# Fitting a nanobody to the sulfur reduction protein DsrE

How does a binder grip a surface that mixes acidic side chains, exposed backbone and hydrophobic patches? Polar groups need partners to replace the water they give up, while nonpolar groups need a close fit. This is the problem posed by a site spanning helices, strands and loops of DsrE, a sulfur reduction protein from Pseudomonadota.

Target sequence: MILFILNNQPYDGSDKTYNALRLIKNVHQKGEEVNVFLMSDAVDLAREATQKPDFYDYDLVAMLKALYDDGADLKVCGTCMARCGINKNQPYFSDDVKGTMDILGDWTIAATKVVTF

Starting nanobody: QVQLVESGGGLVQAGGSLRLSCAASGRTISDYKVGWFRQAPGKERESVAAINMRSGYTHYADSVKGRFTISRDNSKNTVYLQMNSLKPEDTAVYYCAAGQYTAFEYLPLWQYWGQGTQVTVSS

Modelled complex:
């Protein structure tokens, strides 16, 4: 299993989140088990209210949702859901994505590789 | 609570086939992963195959790729393991397990376990 930990706000003026999602998709399509954990301001990536700004070409929320629907495991830091991101009080696209530090710890121990963005 | 019941084990000659079933009850497992694991006498339990019940995405141990196929029937809340080209080395107790945040090769994350079904492959 490859664990991806995302920390950056989705539309922060960089391509860090876009490149993370491209790598996750590529690795998952190669048949590897992929687990994605969103921390800090990256929690907005799984919020329904997060919208693609006009200056950006890619809908990052839609990209993550497609990976989730395609079988990548996704968890979002529960503490960060209330404290981090711009859209703090908005729903996530699934109730099942709520994650804990115990889940992150277990996934970190179980992973063969850990990649952070 | 999720309860898992395996069936379909038995005695078969090398080169033969068996189909295992894992019936889940107590809760809908549509957001779970379901896996098959096996334990031979005196050996550690190992991962065989898993399926994501949401997407149908599958994983296999290298030792069973091309011979075993995991599948699901959501209408019956059931997962199947089709075992073809069986070898004596496949002899084990086969266990079904389920969990929401699993990792294929990391057994401690699998939350619910069945009682197991014996598979014996004679030479």
């Amino acid at each position: 299993m490859i664990l991806f930990i995302l920390n950056n706000q989705p539309y922060d003026g960089s391509d860090k989140t876009y490149n993370a999602l491209r790598l996750i998709k590529n690795v998952h399509q190669k048949g590897e088990e992929v687990n994605v954990f969103l921390m800090s301001d990256a929690v907005d990536l799984a919020r329904e209210a997060t919208q693609k700004p006009d200056f950006y070409d890619y809908d990052l929320v839609a990209m993550l949702k497609a990976l989730y629907d395609d079988g990548a495991d996704l968890k979002v830091c529960g503490t960060c859901m209330a404290r981090c991101g711009i859209n703090k009080n908005q729903p996530y696209f699934s109730d099942d994505v709520k994650g804990t530090m115990d889940i992150l710890g277990d996934w970190t121990i179980a992973a063969t590789k850990v990649v952070t963005f | 609570q999720v309860q898992l019941v395996e069936s379909g084990g038995g005695l078969v000659q090398a080169g033969g086939s068996l189909r295992l079933s894992c019936a889940a009850s107590g809760r809908t497992i549509s957001d779970y992963k379901v896996g098959w694991f096996r334990q031979a006498p005196g050996k550690e339990r190992e991962s065989v195959a898993a399926i994501n019940m949401r997407s149908g995405y599958t994983h296999y141990a290298d030792s069973v790729k091309g011979r075993f196929t995991i599948s699901r029937d959501n209408s019956k809340n059931t997962v199947y393991l089709q075992m073809n080209s069986l070898k004596p080395e496949d002899t084990a107790v086969y266990y079904c397990a389920a969990g929401q945040y699993t990792a294929f090769e990391y057994l401690p994350l699998w939350q619910y376990w069945g009682q197991g079904t014996q598979v014996t492959v004679s030479s």

All structures and binding outcomes here come from computation, not measurement. Numbering runs sequentially along each chain, without an antibody scheme. Substitutions are always in the nanobody, whose binding loops are CDR1, CDR2 and CDR3, and target residues are identified as such. Each round is compared with the baseline, the best design so far.

## Round 1: K33H

What does K33H do in CDR1?

Prediction: The nanobody binds more tightly. Lysine forms salt bridges with target E33 and D73, whereas histidine hydrogen-bonds to D73 alone. CDR3 also adjusts: Y101 trades a backbone hydrogen bond with target W107 for a bond to target D106, and the T102 backbone engages target N35 and W107. A compact polar residue may let that loop settle better. H33 joins the baseline.

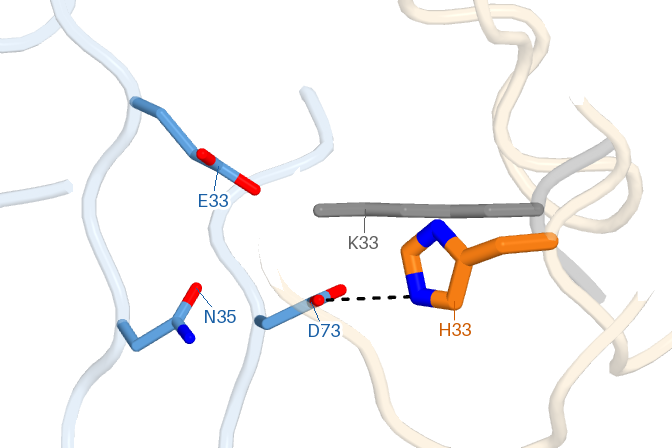
K33H beside target E33, N35 and D73, with the old side chain gray, the new one orange and the target blue. Each close-up shows one of several predicted models, with close polar atoms joined by dashes; the text counts only contacts that most of the models share.

## Round 2: R54L

How does R54L fare in CDR2?

Prediction: Binding is much weaker. Arginine lies against target Y68 and hydrogen-bonds to it, backbone included. Leucine only grazes target Y68 and D96, and binder Y57 loses its bond to the backbone of target H28. Arginine's reach and hydrogen-bond donors probably matter here, and R54 stays.

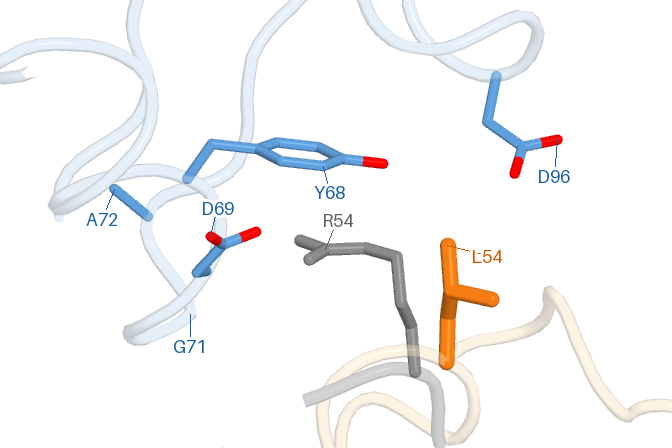
R54L with target Y68, A72 and D96.

## Round 3: Y101F and L109F

What follows from pairing Y101F and L109F in CDR3?

Prediction: A large loss follows, and the complex cannot be modelled reliably. In the baseline, Y101 rests against target I103, D106 and W107 and hydrogen-bonds to D106, which binder L109 also touches. The missing hydroxyl or the added bulk could be responsible. Neither substitution is kept.

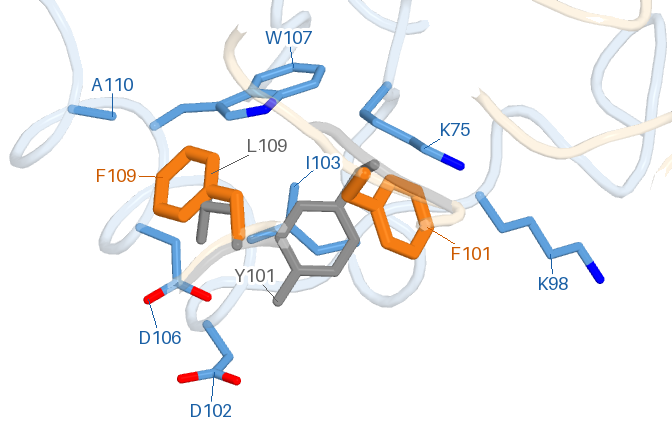
Y101F and L109F laid onto the baseline pose, with target I103, D106 and W107.

## Round 4: S55R

What is the effect of S55R in CDR2?

Prediction: Binding is about the same. Serine skims target D69, D70 and G71. Arginine forms a salt bridge with target D73 and bonds to the backbone of target Y68 and A72. However, binder R54 gives up its packing and backbone bond at Y68 and moves against target D96. The arginines seem to compete for one spot, and S55 remains.

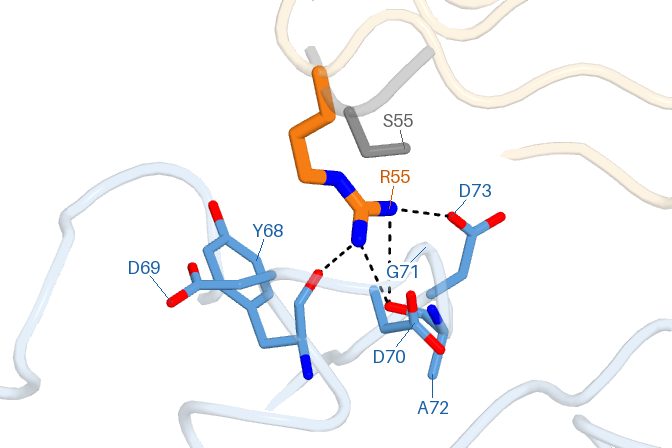
S55R with target Y68, G71, A72 and D73.

## Round 5: D31S and T58A

What happens with D31S in CDR1 and T58A in CDR2?

Prediction: The pair brings a gain in binding. Binder D31 sits near target D96, another negative charge, while neutral serine only brushes it. Position 58 has no lasting target contact as either residue. Relief of repulsion is plausible, but the pair cannot be separated. Both are carried forward.

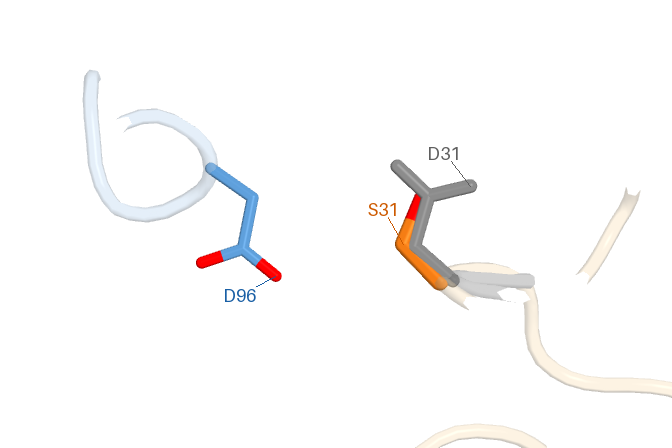
D31S beside target D96.

## Round 6: Y106G

How does the design respond to Y106G in CDR3?

Prediction: It binds far more weakly, with no dependable pose. Tyrosine covers target I109 and A110, a hydrophobic patch on a helix. Glycine removes that cover and may also loosen the loop. The baseline stands.

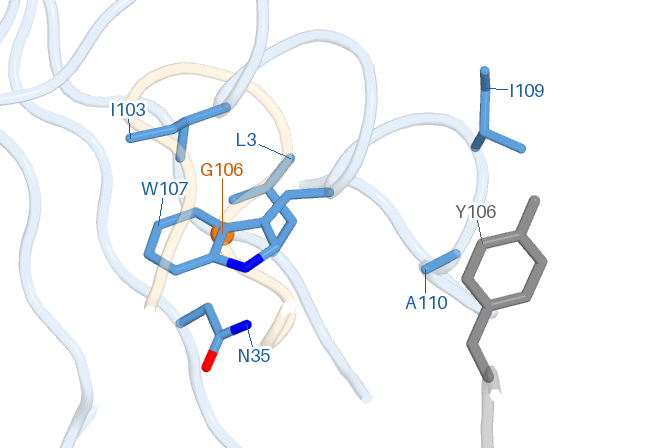
Y106G laid onto the baseline pose, with target I109 and A110.

## Round 7: Y106F

And what about Y106F at the same CDR3 position?

Prediction: Again the loss is large and the pose uncertain. Phenylalanine retains a ring that could cover target I109 and A110, lacking only the hydroxyl. Since that hydroxyl has no modelled hydrogen bond to the target, the contacts do not explain this result. Y106 is retained.

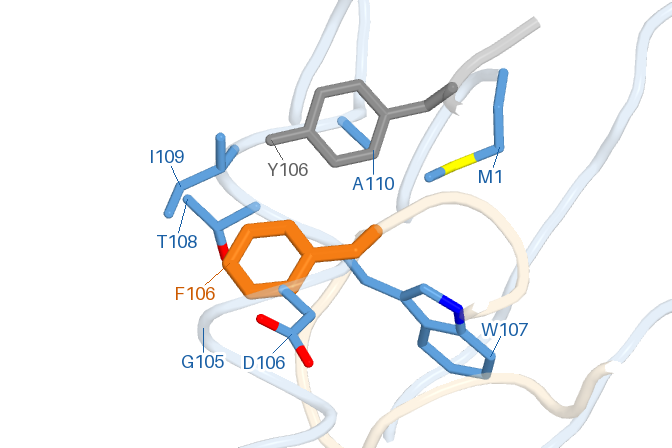
Y106F laid onto the baseline pose, with target W107, I109 and A110.

## Round 8: R54W and A103Y

What comes of R54W in CDR2 together with A103Y in CDR3?

Prediction: Binding weakens greatly, and no trustworthy pose emerges. Tryptophan replaces the arginine bonded to target Y68, and tyrosine replaces a small alanine nestled against target M1. Either ring might fit poorly, so blame cannot be assigned. Both are dropped.

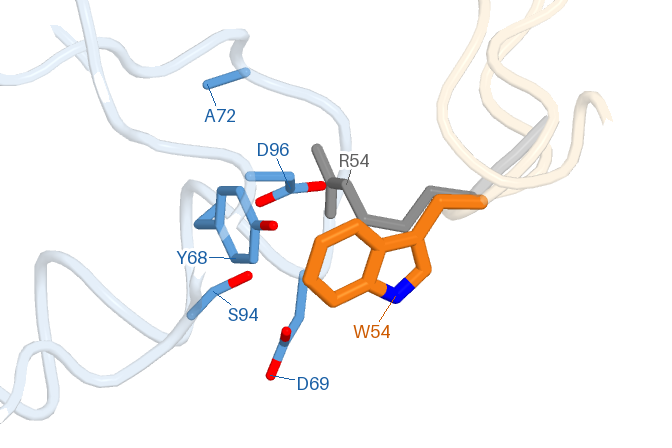
R54W laid onto the baseline pose, with target Y68, A72 and D96.

## Round 9: Y57S

What does Y57S change in CDR2?

Prediction: Binding is essentially unchanged. Tyrosine leans on target H28 and G71, while serine makes only glancing contact with target D70 and G71. The tyrosine's packing apparently contributes little on balance. The baseline keeps Y57.

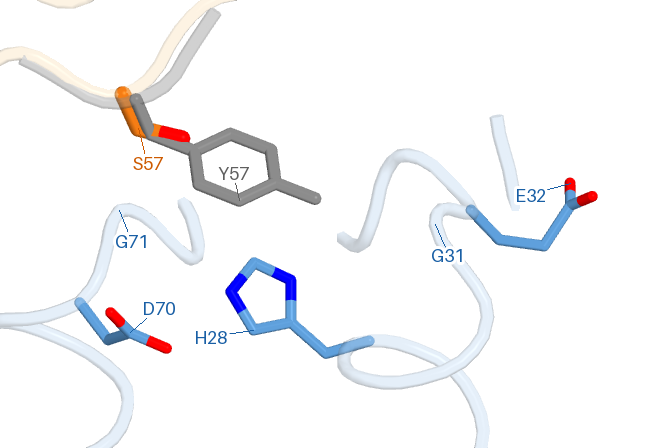
Y57S with target H28, D70 and G71.

## Round 10: H33Y

Where does H33Y in CDR1 take the design?

Prediction: It leads to a large loss. Histidine hydrogen-bonds to target D73, whereas tyrosine merely presses against it. The longer side chain probably crowds the carboxylate without giving it a partner. H33 stays.

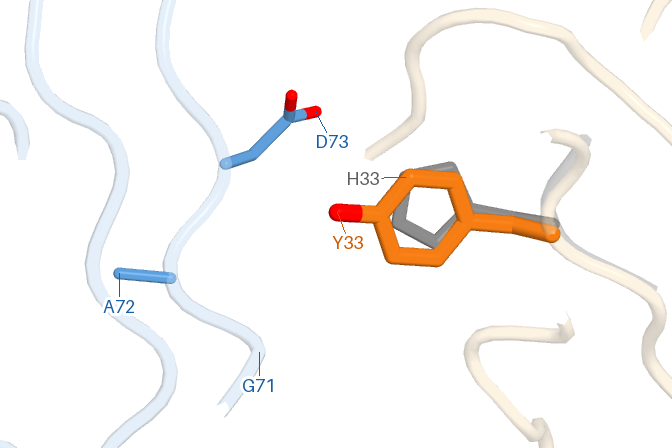
H33Y with target G71, A72 and D73.

## Round 11: Y57W

How does Y57W perform in CDR2?

Prediction: This variant binds more tightly. Where tyrosine touches target H28 and G71, tryptophan hydrogen-bonds to H28 and spreads across target H28, G31, E32 and E33. Binder R54 adds a bond to the backbone of target A72, though binder H59 leaves target E33. The broad indole, with its NH donor, seems to suit this helix and adjoining loop. W57 enters the baseline.

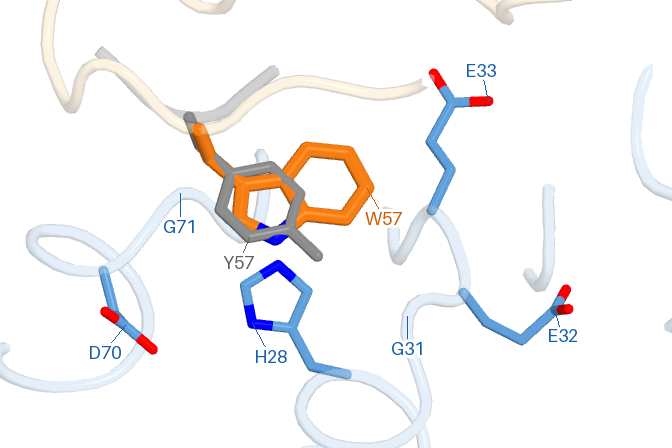
Y57W with target H28, G31, E32 and E33.

## Round 12: Y101M

What happens when Y101M is made in CDR3?

Prediction: The design binds much more weakly. Methionine touches target K75 and I103 but loses tyrosine's contacts with target D106 and W107. Binder T102 also loses its backbone bonds to target N35 and W107. The rigid ring and its hydroxyl may help position this stretch of CDR3, and Y101 remains.

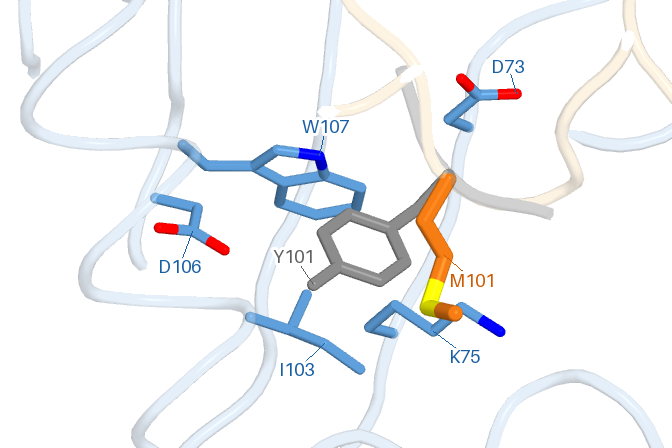
Y101M with target K75, I103, D106 and W107.

## Round 13: W57H and F104R

How do W57H in CDR2 and F104R in CDR3 fare together?

Prediction: They produce a large loss. Histidine abandons tryptophan's patch around target H28 for target D70. Arginine keeps the backbone bond to target E33 and adds a salt bridge there, and binder S31 bonds to target D96. Meanwhile, binder Y101 releases target D106 and binder T102 loses its bond to target W107. The new polar contacts seemingly fail to compensate, and neither substitution is adopted.

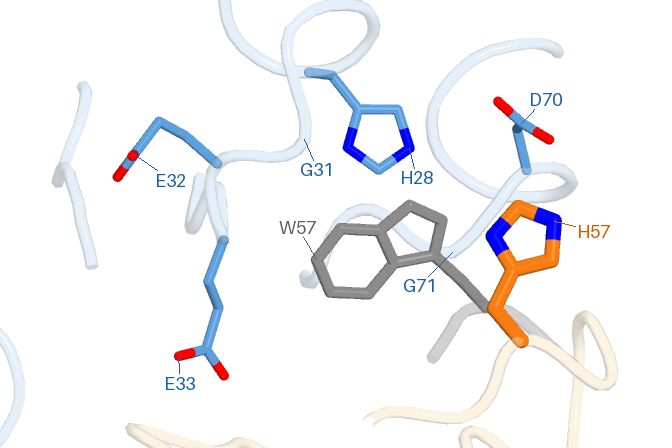
W57H with target H28, E33 and D70.

## Round 14: T102L and F104H

What results from combining T102L and F104H in CDR3?

Prediction: Binding is far weaker. The backbone at 102 keeps its bond to target N35 but switches from target W107 to D73. Both new side chains lie against target E33, with histidine hydrogen-bonding to it. Binder Y101 shifts from target D106 toward K75. The loop appears displaced, by either substitution or both. The baseline is unchanged.

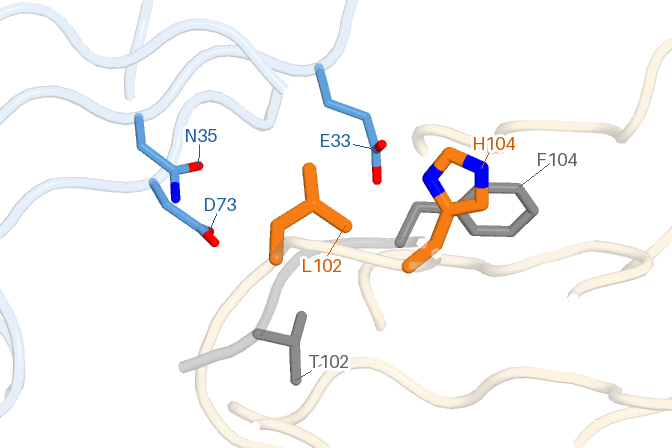
T102L and F104H with target E33, N35 and D73.

## Round 15: R54S and W57M

What do R54S and W57M do to the design through CDR2?

Prediction: Together they cause a large loss. Serine makes no sustained contact, forfeiting arginine's bonds to the backbone of target Y68 and A72. Methionine touches target H28 and G71 but lacks tryptophan's hydrogen bond and spread. Binder H59 returns to target E33. Both substitutions may contribute, and both are discarded.

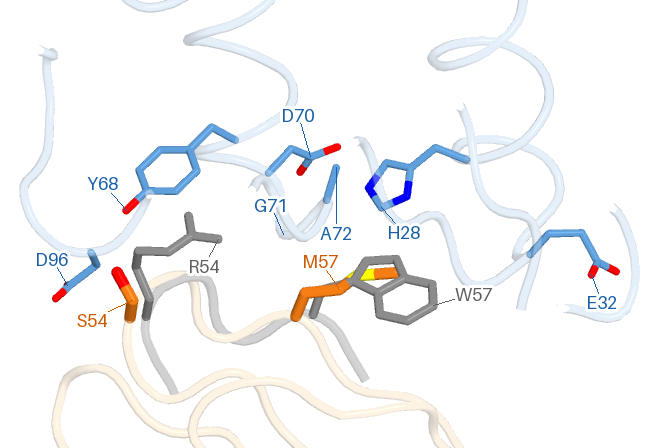
R54S and W57M with target H28, Y68, G71 and A72.

## Round 16: F104T

How does F104T play out in CDR3?

Prediction: Binding falls sharply, and the pose cannot be placed with confidence. F104 bonds to target E33 through its backbone, which threonine could also do, so the contacts leave the loss unexplained. Perhaps the ring supports the loop's shape. F104 is kept.

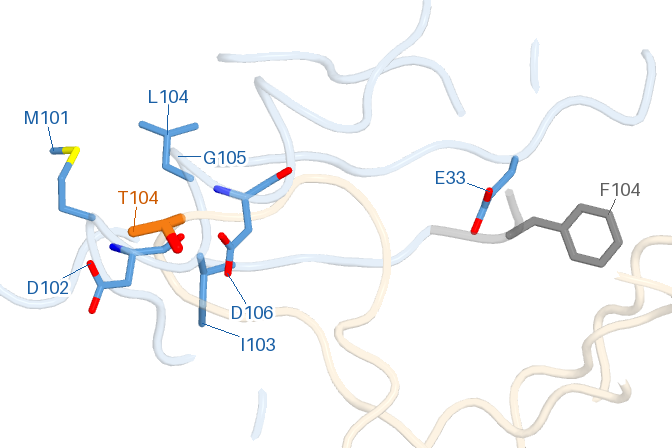
F104T laid onto the baseline pose, with target E33 and I103.

## Round 17: H33N

What difference does H33N make in CDR1?

Prediction: There is little change in binding. Asparagine preserves histidine's hydrogen bond to target D73, and binder N52 adds another. With lysine and tyrosine both predicted to do worse than histidine, the position seems to favor a compact donor. H33 remains in the baseline.

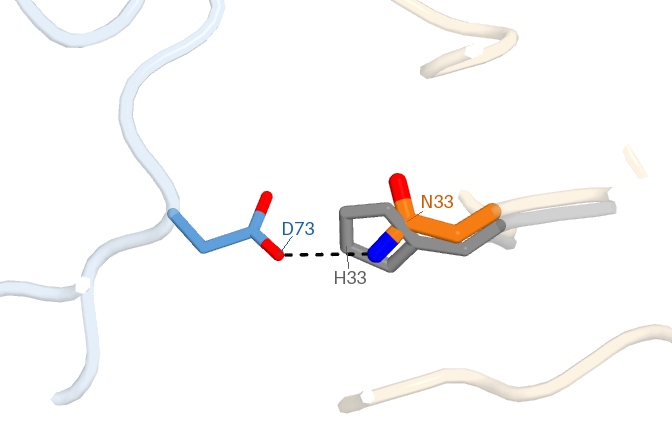
H33N beside target D73.

## Round 18: A103G

What is the outcome of A103G in CDR3?

Prediction: The variant binds much more weakly. Alanine's methyl group fits against target M1, while glycine scarcely reaches target M1 or E33. Lost packing and a more flexible backbone could both matter. A103 stays.

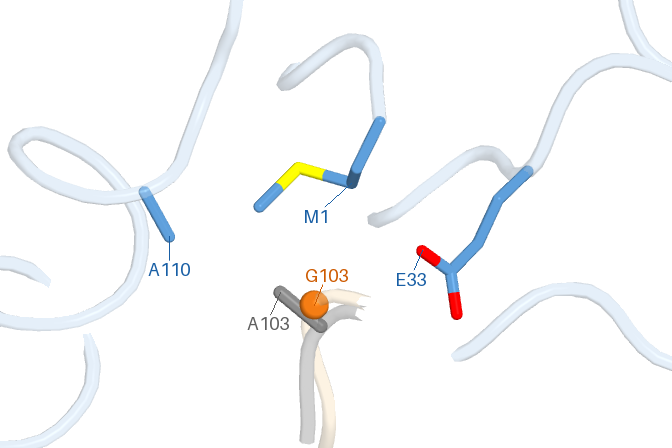
A103G with target M1 and E33.

## Round 19: F104K

How does the nanobody respond to F104K in CDR3?

Prediction: It suffers a large loss. The backbone bond to target E33 persists, but lysine forms no salt bridge, and binder T102 loses its bond to target W107. As with threonine, the ring's absence may unsettle the loop. The baseline holds.

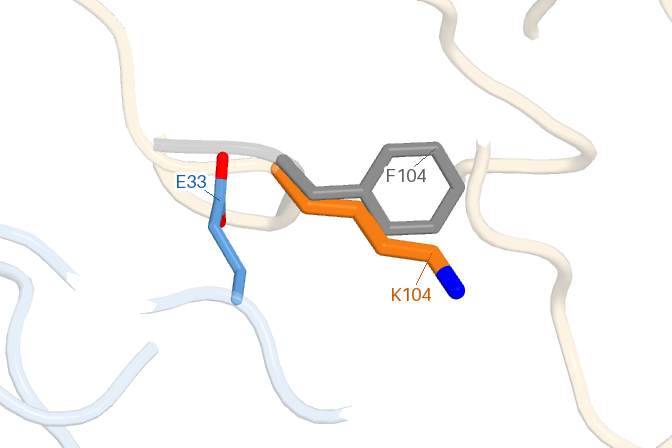
F104K beside target E33.

## What this target wants

The best design carries D31S, K33H, Y57W and T58A. It is predicted to bind much more tightly than the starting nanobody, with a confidently modelled interface.

Final sequence: QVQLVESGGGLVQAGGSLRLSCAASGRTISSYHVGWFRQAPGKERESVAAINMRSGWAHYADSVKGRFTISRDNSKNTVYLQMNSLKPEDTAVYYCAAGQYTAFEYLPLWQYWGQGTQVTVSS

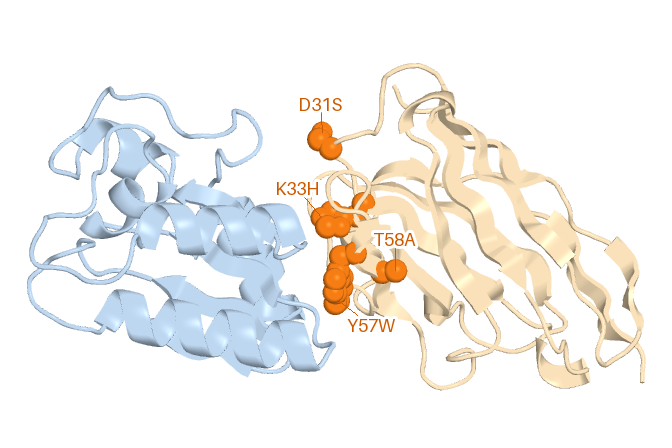
The final complex, with the target pale blue, the binder pale orange and side chains that differ from the start as orange spheres.

In CDR1, the predictions favor a compact hydrogen-bond donor at 33, histidine or asparagine, facing target D73. A neutral residue at 31 near target D96 may help, though it is tested only alongside T58A. In CDR2, they favor arginine at 54 for the backbone of target Y68 and A72, and tryptophan at 57 for target H28 and the neighboring loop.

In CDR3, they favor preserving the original residues: Y101 against target I103, D106 and W107, the T102 backbone bonded to target N35 and W107, small A103 against target M1, and Y106 over target I109 and A110. Phenylalanine is preferred at 104, even though its modelled bond to target E33 uses only the backbone.

The predictions argue against tyrosine at 33, leucine at 54 and trimming side chains in CDR3. They also caution against adding positive charge simply because the site is acidic: the variants that gain a salt bridge give up other contacts, and neither is predicted to bind more tightly.